A binder for this site on a PadR-like transcriptional regulator from Actinomycetes had to meet two chemical demands at once. Tyrosine and proline rings offered surfaces for packing, but among them lay charged side chains, amides and exposed backbone, which are costly to strip of water unless given new partners.

The target sequence was: MVGDAARDDRETLLLRGTLDLVVLALLRTPNHAYGVVQDLQEAGFAQTGYGSVYPLVTRLRRQGLLAQESRPSPSGPARNVLRLTPAGSAALREWEARWRHHNARIESVLERTTSGAVTERKAHV

The starting minibinder, 63 residues long, was: MSPERREALRLAREAVRNPSYIPDAIDNIAEILIEAGEAALFFEVDAAMKRGDEEGARRLLSR

The binder's second helix ran across the site, touching the target's helical residues Tyr34, Tyr50 and Tyr54, its loop from Ser75 to Ala78, and its strand residues Gln68, Arg79 and Asn80. The first helix reached the loop, and the third lay against target Tyr50. Each mutant was built on the best design so far, called the template, and compared with it. All structures, and every gain, loss or tie, were computed rather than measured.

The first mutant changed glutamate 14 to methionine, proline 23 to glutamate and glutamate 31 to asparagine. Glu14, in the binder's first helix, had no lasting contact; in the second, Pro23 lay against target Tyr34, and Glu31 hydrogen-bonded to target Gln68 and Asn80. The binder bearing these edits was predicted to engage the target more tightly, and it became the template. Met14 covered target Gly76 and Pro77, Glu23 stayed against Tyr34, and Asn31 only grazed the target. Binder Lys50 also gained a hydrogen bond to target Tyr50. Covering the loop may have helped, but no edit could be credited alone.

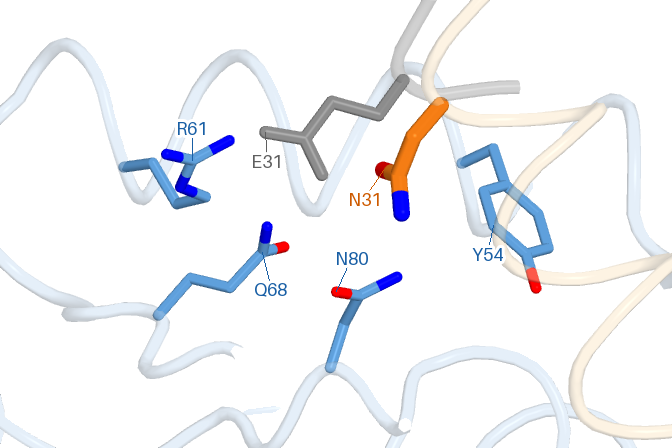
Glutamate 31 to asparagine, with the old side chain gray, the new one orange, and target Tyr54, Arg61, Gln68 and Asn80 blue. Each close-up shows one of several predicted models, with close polar atoms joined by dashes; the discussion ignores those that don't recur across predictions.

The second mutant changed glutamate 23 to tyrosine, aspartate 24 to glutamate and alanine 30 to leucine. These second-helix residues had touched target Tyr34, Pro77 with Arg79, and Tyr54, respectively. The modelled interface was far less stable. No reliable bound arrangement emerged, so new contacts could not be assigned. All three side chains had grown, making crowding one possible cause.

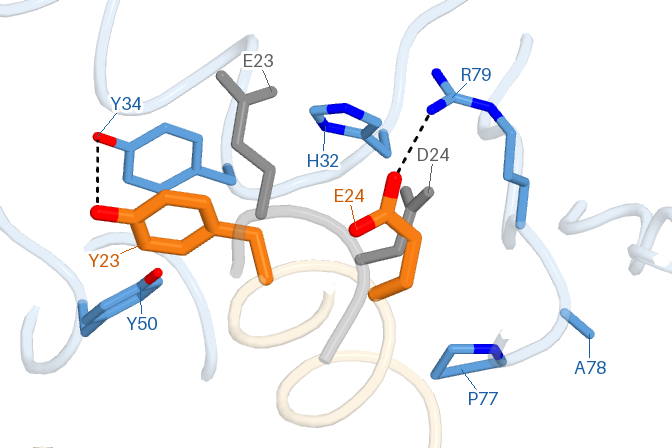
Aspartate 24 to glutamate and glutamate 23 to tyrosine, with target His32, Tyr34, Pro77 and Arg79.

Next came asparagine 31 to lysine with phenylalanine 42 to arginine. Binder Asn31 had brushed target Tyr54, Gln68 and Asn80, while Phe42, in the third helix, rested on target Tyr50. With these edits, the binder was expected to bind far more loosely, and it could not be placed with confidence. Losing aromatic packing or adding two positive charges near an arginine-bearing surface might have been responsible.

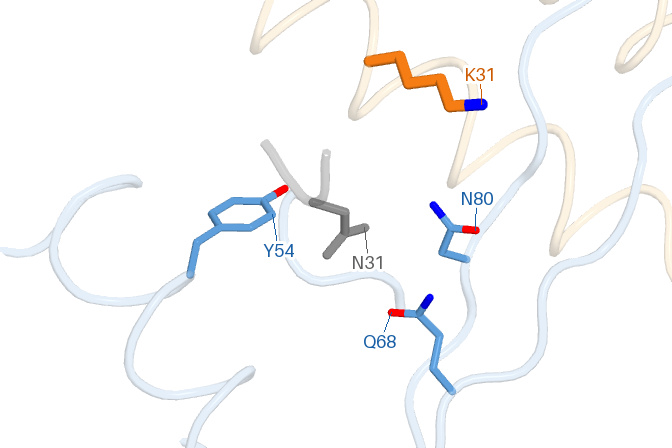
Asparagine 31 to lysine, laid onto the template's pose, with target Tyr54, Gln68 and Asn80.

Aspartate 24 to valine was tried alone. The binder's aspartate had packed against target Pro77 and Arg79 and formed a salt bridge with the latter. The mutant was predicted to engage the target far less tightly than the template, with no dependable docked structure. Valine cannot pair with arginine's charge and is less suited to a helix, and either shortcoming could have contributed.

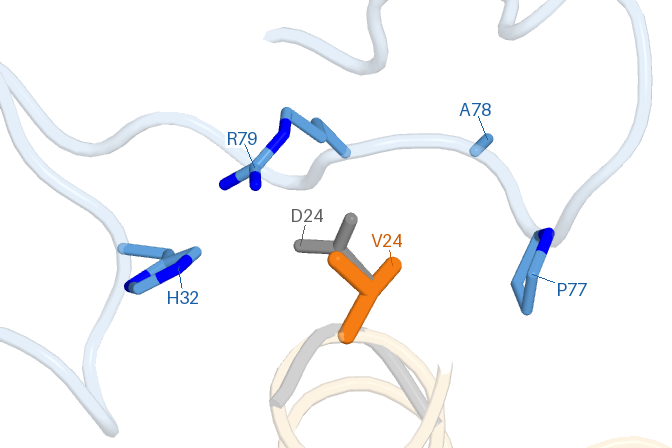
Aspartate 24 to valine, with target His32, Pro77, Ala78 and Arg79.

Another mutant edited all three helices: leucine 11 to histidine, glutamate 23 to glycine and lysine 50 to serine. The old residues had contacted target Pro77, Tyr34 and Tyr50, respectively. The computed interface was less stable. His11 still met Pro77, but Gly23 hardly reached the target and Ser50 made no steady contact, while binder Asp27 switched a hydrogen bond from target Tyr54 to Tyr50. The shorter side chains, and glycine's tendency to loosen helices, were plausible causes.

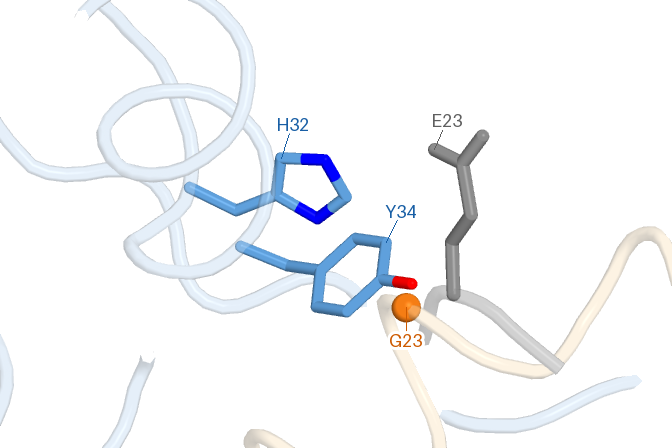
Glutamate 23 to glycine, with target His32 and Tyr34.

The sixth mutant combined methionine 14 to arginine, isoleucine 26 to tyrosine and lysine 50 to phenylalanine. In the binder, Met14 had covered the target loop, Ile26 had packed against target Tyr34 and Tyr50, and Lys50 had hydrogen-bonded to that same Tyr50. Predicted binding became far looser, and the binder's position was uncertain. A ring at position 26 may have been too large, although the other edits could equally have done the damage.

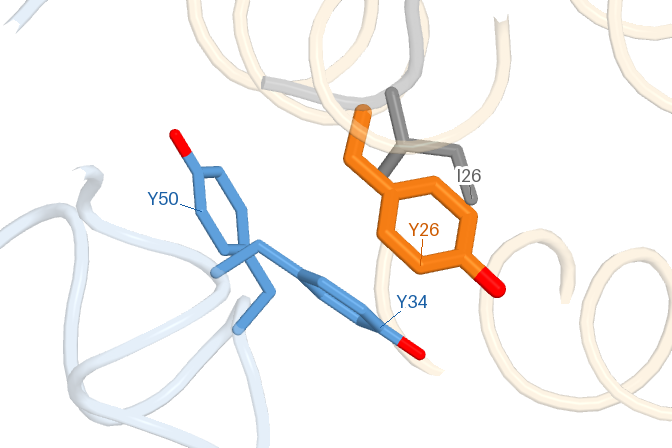
Isoleucine 26 to tyrosine, with target Tyr34 and Tyr50.

Phenylalanine 43 to valine replaced a third-helix ring that lay against target Tyr50. The binder bearing this edit was predicted to engage the target far more tightly, and it became the template. Val43 itself only skimmed target Gly51. Elsewhere, binder Ile26 gained packing with target Tyr54 and Glu23 a hydrogen bond to target His32, while Asp27 gave up some contacts. Removing bulk perhaps let the second helix seat more favorably.

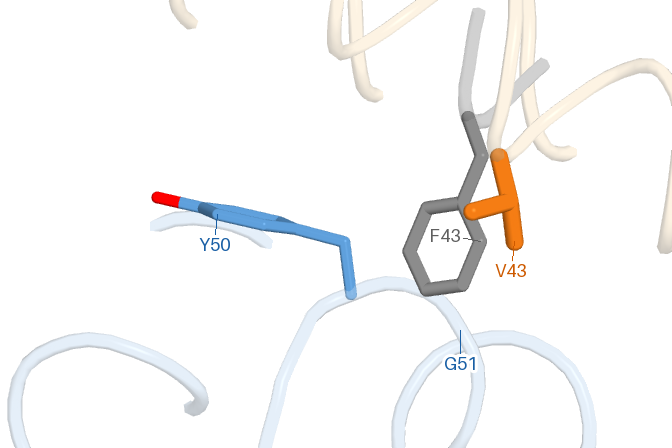
Phenylalanine 43 to valine, with target Tyr50 and Gly51.

The eighth mutant changed serine 20 to arginine, tyrosine 21 to histidine and lysine 50 to leucine. Binder Ser20 had no steady partner, Tyr21 hydrogen-bonded to target Ser75 and covered Gly76 and Pro77, and Lys50 met target Tyr50. The modelled interface was far less stable. His21 kept the packing and the bond to Ser75's backbone but lost the one to its side chain, and neither Arg20 nor Leu50 held the target. A poorer grip on the loop was one possible explanation.

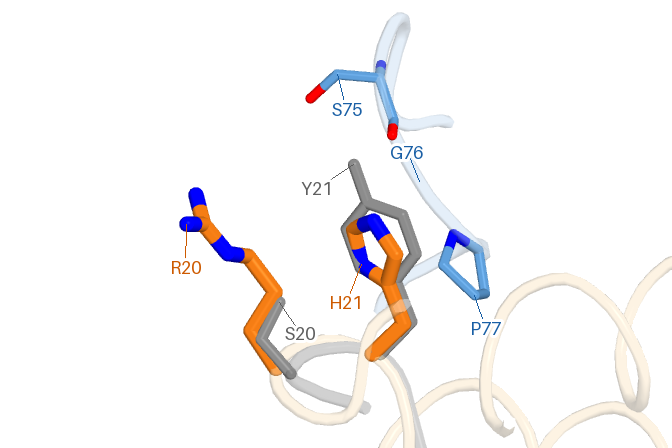
Tyrosine 21 to histidine and serine 20 to arginine, with target Ser75, Gly76 and Pro77.

Leucine 11 to arginine was paired with glutamate 35 to aspartate. Binder Leu11 had rested on target Pro77, and Glu35, in the second helix, had formed a salt bridge with target Arg61. This mutant was expected to bind far more loosely and gave no trustworthy pose. Arginine may have suited the nonpolar proline poorly, or the shorter acid may have fallen short of its partner.

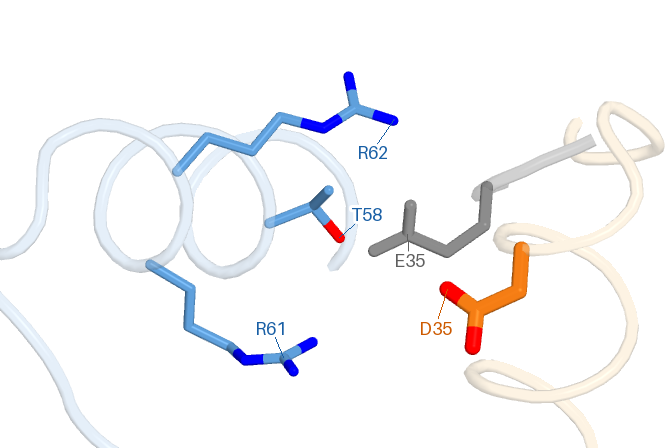
Glutamate 35 to aspartate, laid onto the template's pose, with target Thr58, Arg61 and Arg62.

Alanine 15 to glycine altered a first-helix residue with no persistent target contact. The mutant was predicted to engage the target less tightly than the template. Gly15 made no steady contact either, yet binder Ile26 left target Tyr54 and binder Asp27 exchanged partners. The effect was presumably indirect, with a more flexible helix giving the binding face less support.

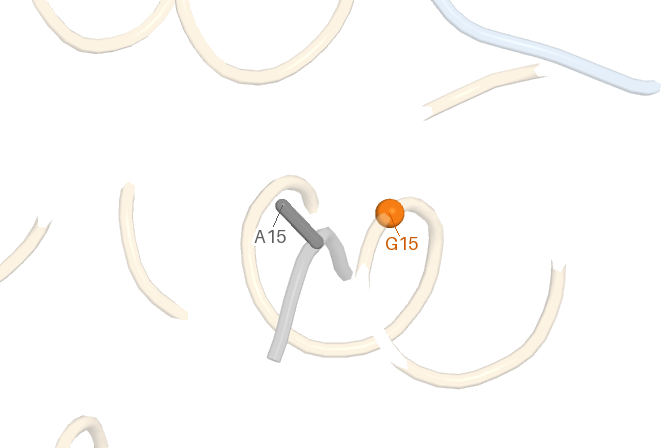
Alanine 15 to glycine, with no target residue near enough to be drawn.

Glutamate 35 to tryptophan put a large ring in place of the acid paired with target Arg61. The computed interface was less stable. Trp35 lay against target Thr58, but the salt bridge was gone, as were the hydrogen bonds from binder Glu23 and Asp27 to target His32. The new packing, and new bonds from Asp27 to target Ala33 and Asn80, apparently did not repay those losses.

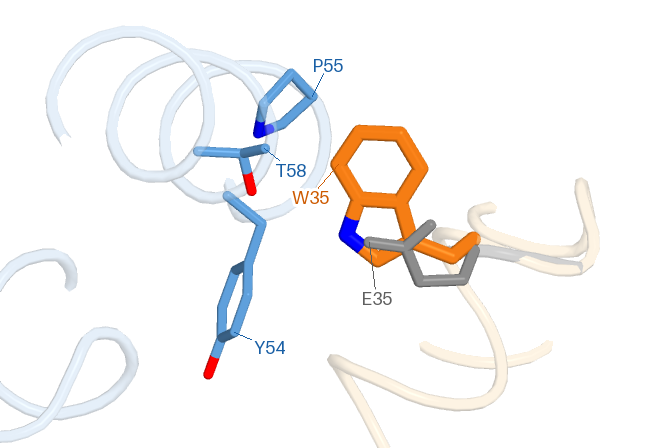
Glutamate 35 to tryptophan, with the old binder laid onto the new pose beside target Tyr54, Pro55 and Thr58.

Aspartate 46 to asparagine removed the charge from a third-helix residue touching target Tyr50. With this edit, the binder was predicted to bind more tightly, and it became the template. Asn46 touched the same tyrosine, so the contacts did not explain the gain. A neutral amide may simply have been cheaper to shield from water beside a ring.

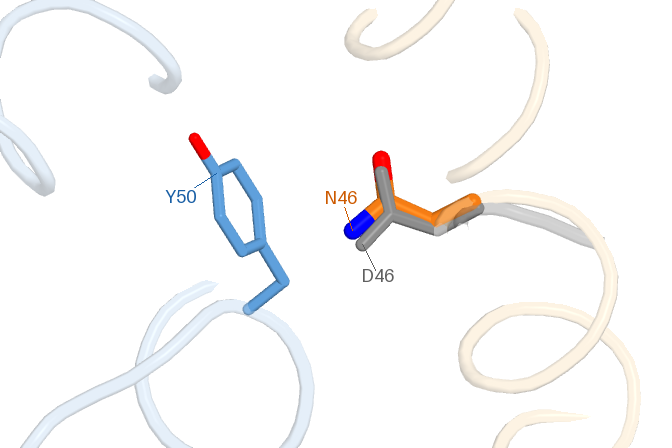
Aspartate 46 to asparagine, with target Tyr50.

Glutamate 23 to lysine reversed the charge of a residue that hydrogen-bonded to target His32 and packed against His32 and Tyr34. The mutant was predicted to engage the target about as tightly as the template, which was retained. Lys23 kept Tyr34 but lost His32, suggesting that neither the negative charge nor that hydrogen bond was essential.

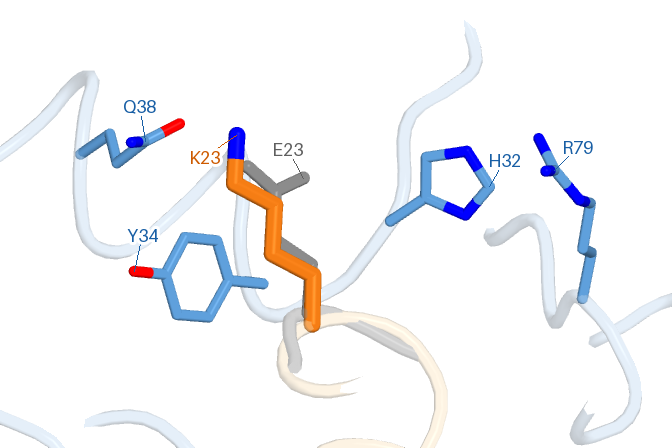
Glutamate 23 to lysine, with target His32, Tyr34, Gln38 and Arg79.

Methionine 14 to isoleucine changed the side chain covering target Gly76 and Pro77. The modelled interface was about as stable as before, and methionine stayed. Ile14 made only glancing contact with Pro77, so close packing from this position seemed dispensable, at least with a nonpolar replacement.

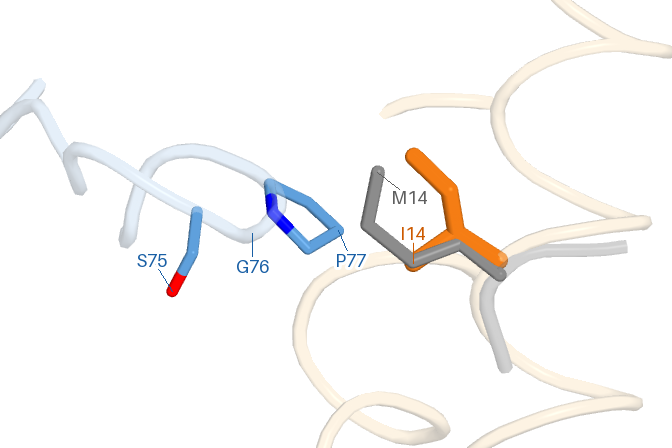
Methionine 14 to isoleucine, with target Ser75, Gly76 and Pro77.

Aspartate 27 to glutamate lengthened an acid in the middle of the binder's second helix. It had hydrogen-bonded to target His32, Tyr54 and the backbone of Tyr34. Predicted binding became far looser. Glu27 still packed into the site but traded all those bonds for one to the backbone of target Ala33, and binder Tyr21 and Glu23 also lost hydrogen bonds. The extra methylene probably carried the carboxylate out of register with its partners.

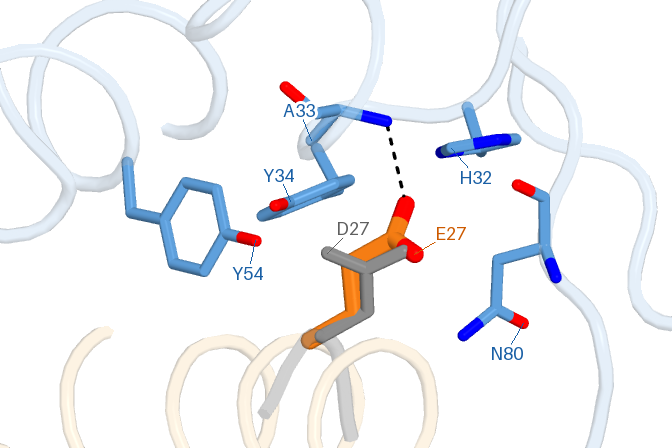
Aspartate 27 to glutamate, with target His32, Ala33, Tyr34, Tyr54 and Asn80.

Aspartate 27 to arginine altered the same residue, bonded in the template to target His32, Tyr34 and Tyr54. This binder was predicted to engage the target far less tightly, and no convincing complex emerged. Together with the glutamate result, this suggested that the site needed a short hydrogen-bond acceptor, whereas arginine is a long, positive donor.

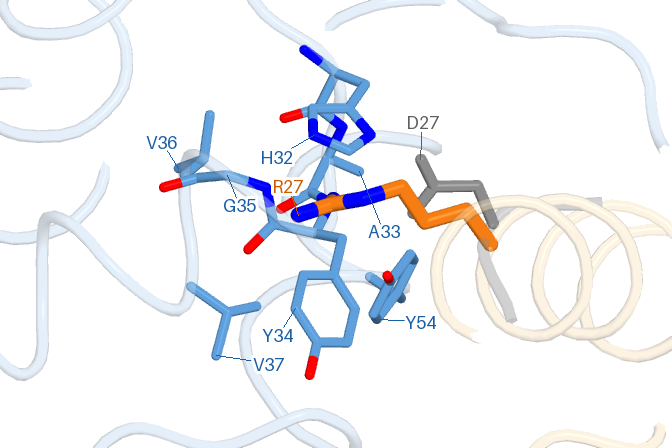
Aspartate 27 to arginine, laid onto the template's pose, with target His32 through Val37 and Tyr54.

Isoleucine 34 to methionine replaced a second-helix side chain nestled against target Tyr54, Pro55 and Thr58. The computed interface was about as stable as before, and the template was unchanged. Met34 met the same residues, so this patch appeared to accept either a branched or an unbranched nonpolar chain.

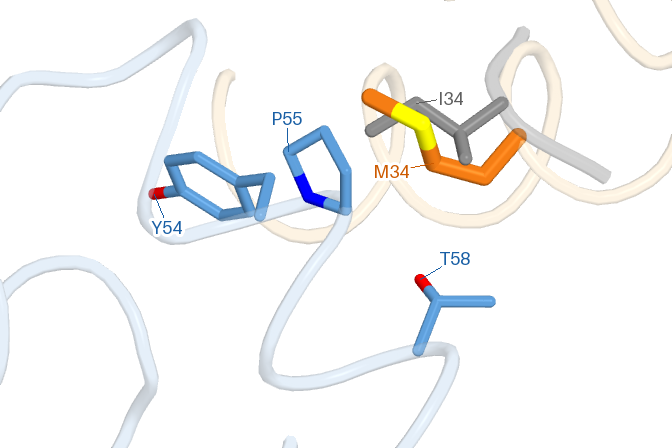
Isoleucine 34 to methionine, with target Tyr54, Pro55 and Thr58.

Methionine 14 to arginine was then combined with aspartate 24 to glutamate. Binder Met14 had covered target Gly76 and Pro77, while Asp24 touched target Pro77 and Ala78 and paired with Arg79. The mutant was expected to bind far more loosely. Glu24 preserved those contacts, salt bridge included, but Arg14 scarcely met the loop and binder Tyr21 lost a hydrogen bond to target Ser75. Since isoleucine 14 had shed packing without penalty, the new charge or the longer acid seemed the likelier cause, though the two could not be separated.

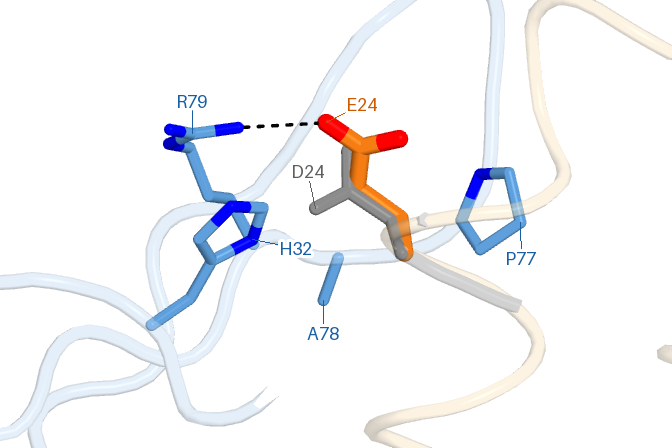
Aspartate 24 to glutamate, with target His32, Pro77, Ala78 and Arg79.

Isoleucine 29 to valine was paired with lysine 50 to leucine. Binder Ile29, in the second helix, had no steady target contact, while Lys50 lay against target Tyr34 and Tyr50 and hydrogen-bonded to the latter. The binder bearing both edits was predicted to engage the target more tightly, and it became the template. Val29 stayed off the interface, and Leu50 kept only the packing with Tyr50. The contacts did not explain the gain, which might have come from easier burial of leucine or adjusted packing within the binder. Leucine 50 had also appeared in the eighth mutant, whose loss therefore probably depended on its other edits or its earlier template.

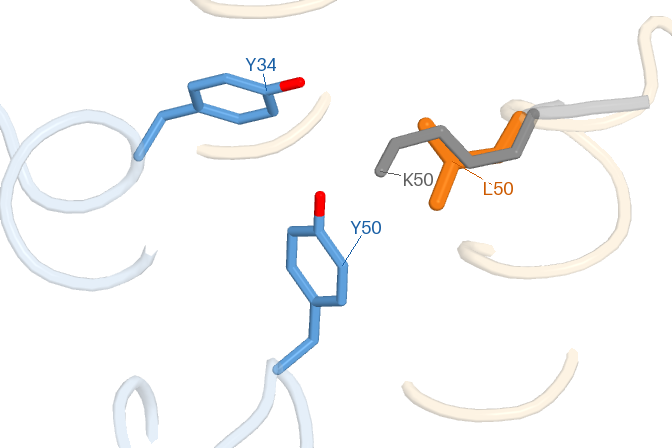
Lysine 50 to leucine, with target Tyr34 and Tyr50.

This mutant was the best design overall, with the sequence: MSPERREALRLARMAVRNPSYIEDAIDNVANILIEAGEAALFVEVNAAMLRGDEEGARRLLSR

It carried glutamate 14 to methionine, proline 23 to glutamate, isoleucine 29 to valine, glutamate 31 to asparagine, phenylalanine 43 to valine, aspartate 46 to asparagine and lysine 50 to leucine. Its interface was modelled with confidence, and its predicted binding was far better than that of the start.

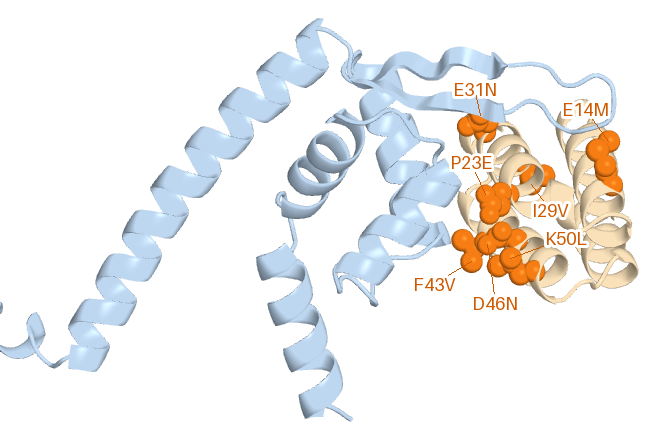
The final complex, with the target pale blue, the binder pale orange and the side chains that differ from the start as orange spheres.

The predictions favored a binder whose second helix presented precisely placed acids: Asp24 to target Arg79, Asp27 to target His32, Tyr54 and the Tyr34 backbone, and Glu35 to target Arg61. Single replacements were very costly at positions 24 and 27, and plainly costly at 35. Binder amides Asn28 and Asn31 added hydrogen bonds to target Ala78, Asn80 and Gln68. Around this polar center, binder Leu11, Met14 and Tyr21 covered the target loop at Pro77, and Ile26, Ala30, Ile34 and Phe42 covered the target's tyrosines, although most of these positions were never edited alone.

On the third helix, near target Tyr50, the predictions favored valine over phenylalanine at 43, a neutral amide over an acid at 46, and leucine at 50 when accompanied by valine at 29. They tolerated lysine at binder position 23, isoleucine at 14 and methionine at 34. They counted against glycine in the helices, against lengthening Asp27 even with its charge preserved, and, on the evidence of combined edits only, against arginine facing the target's proline-bearing loop.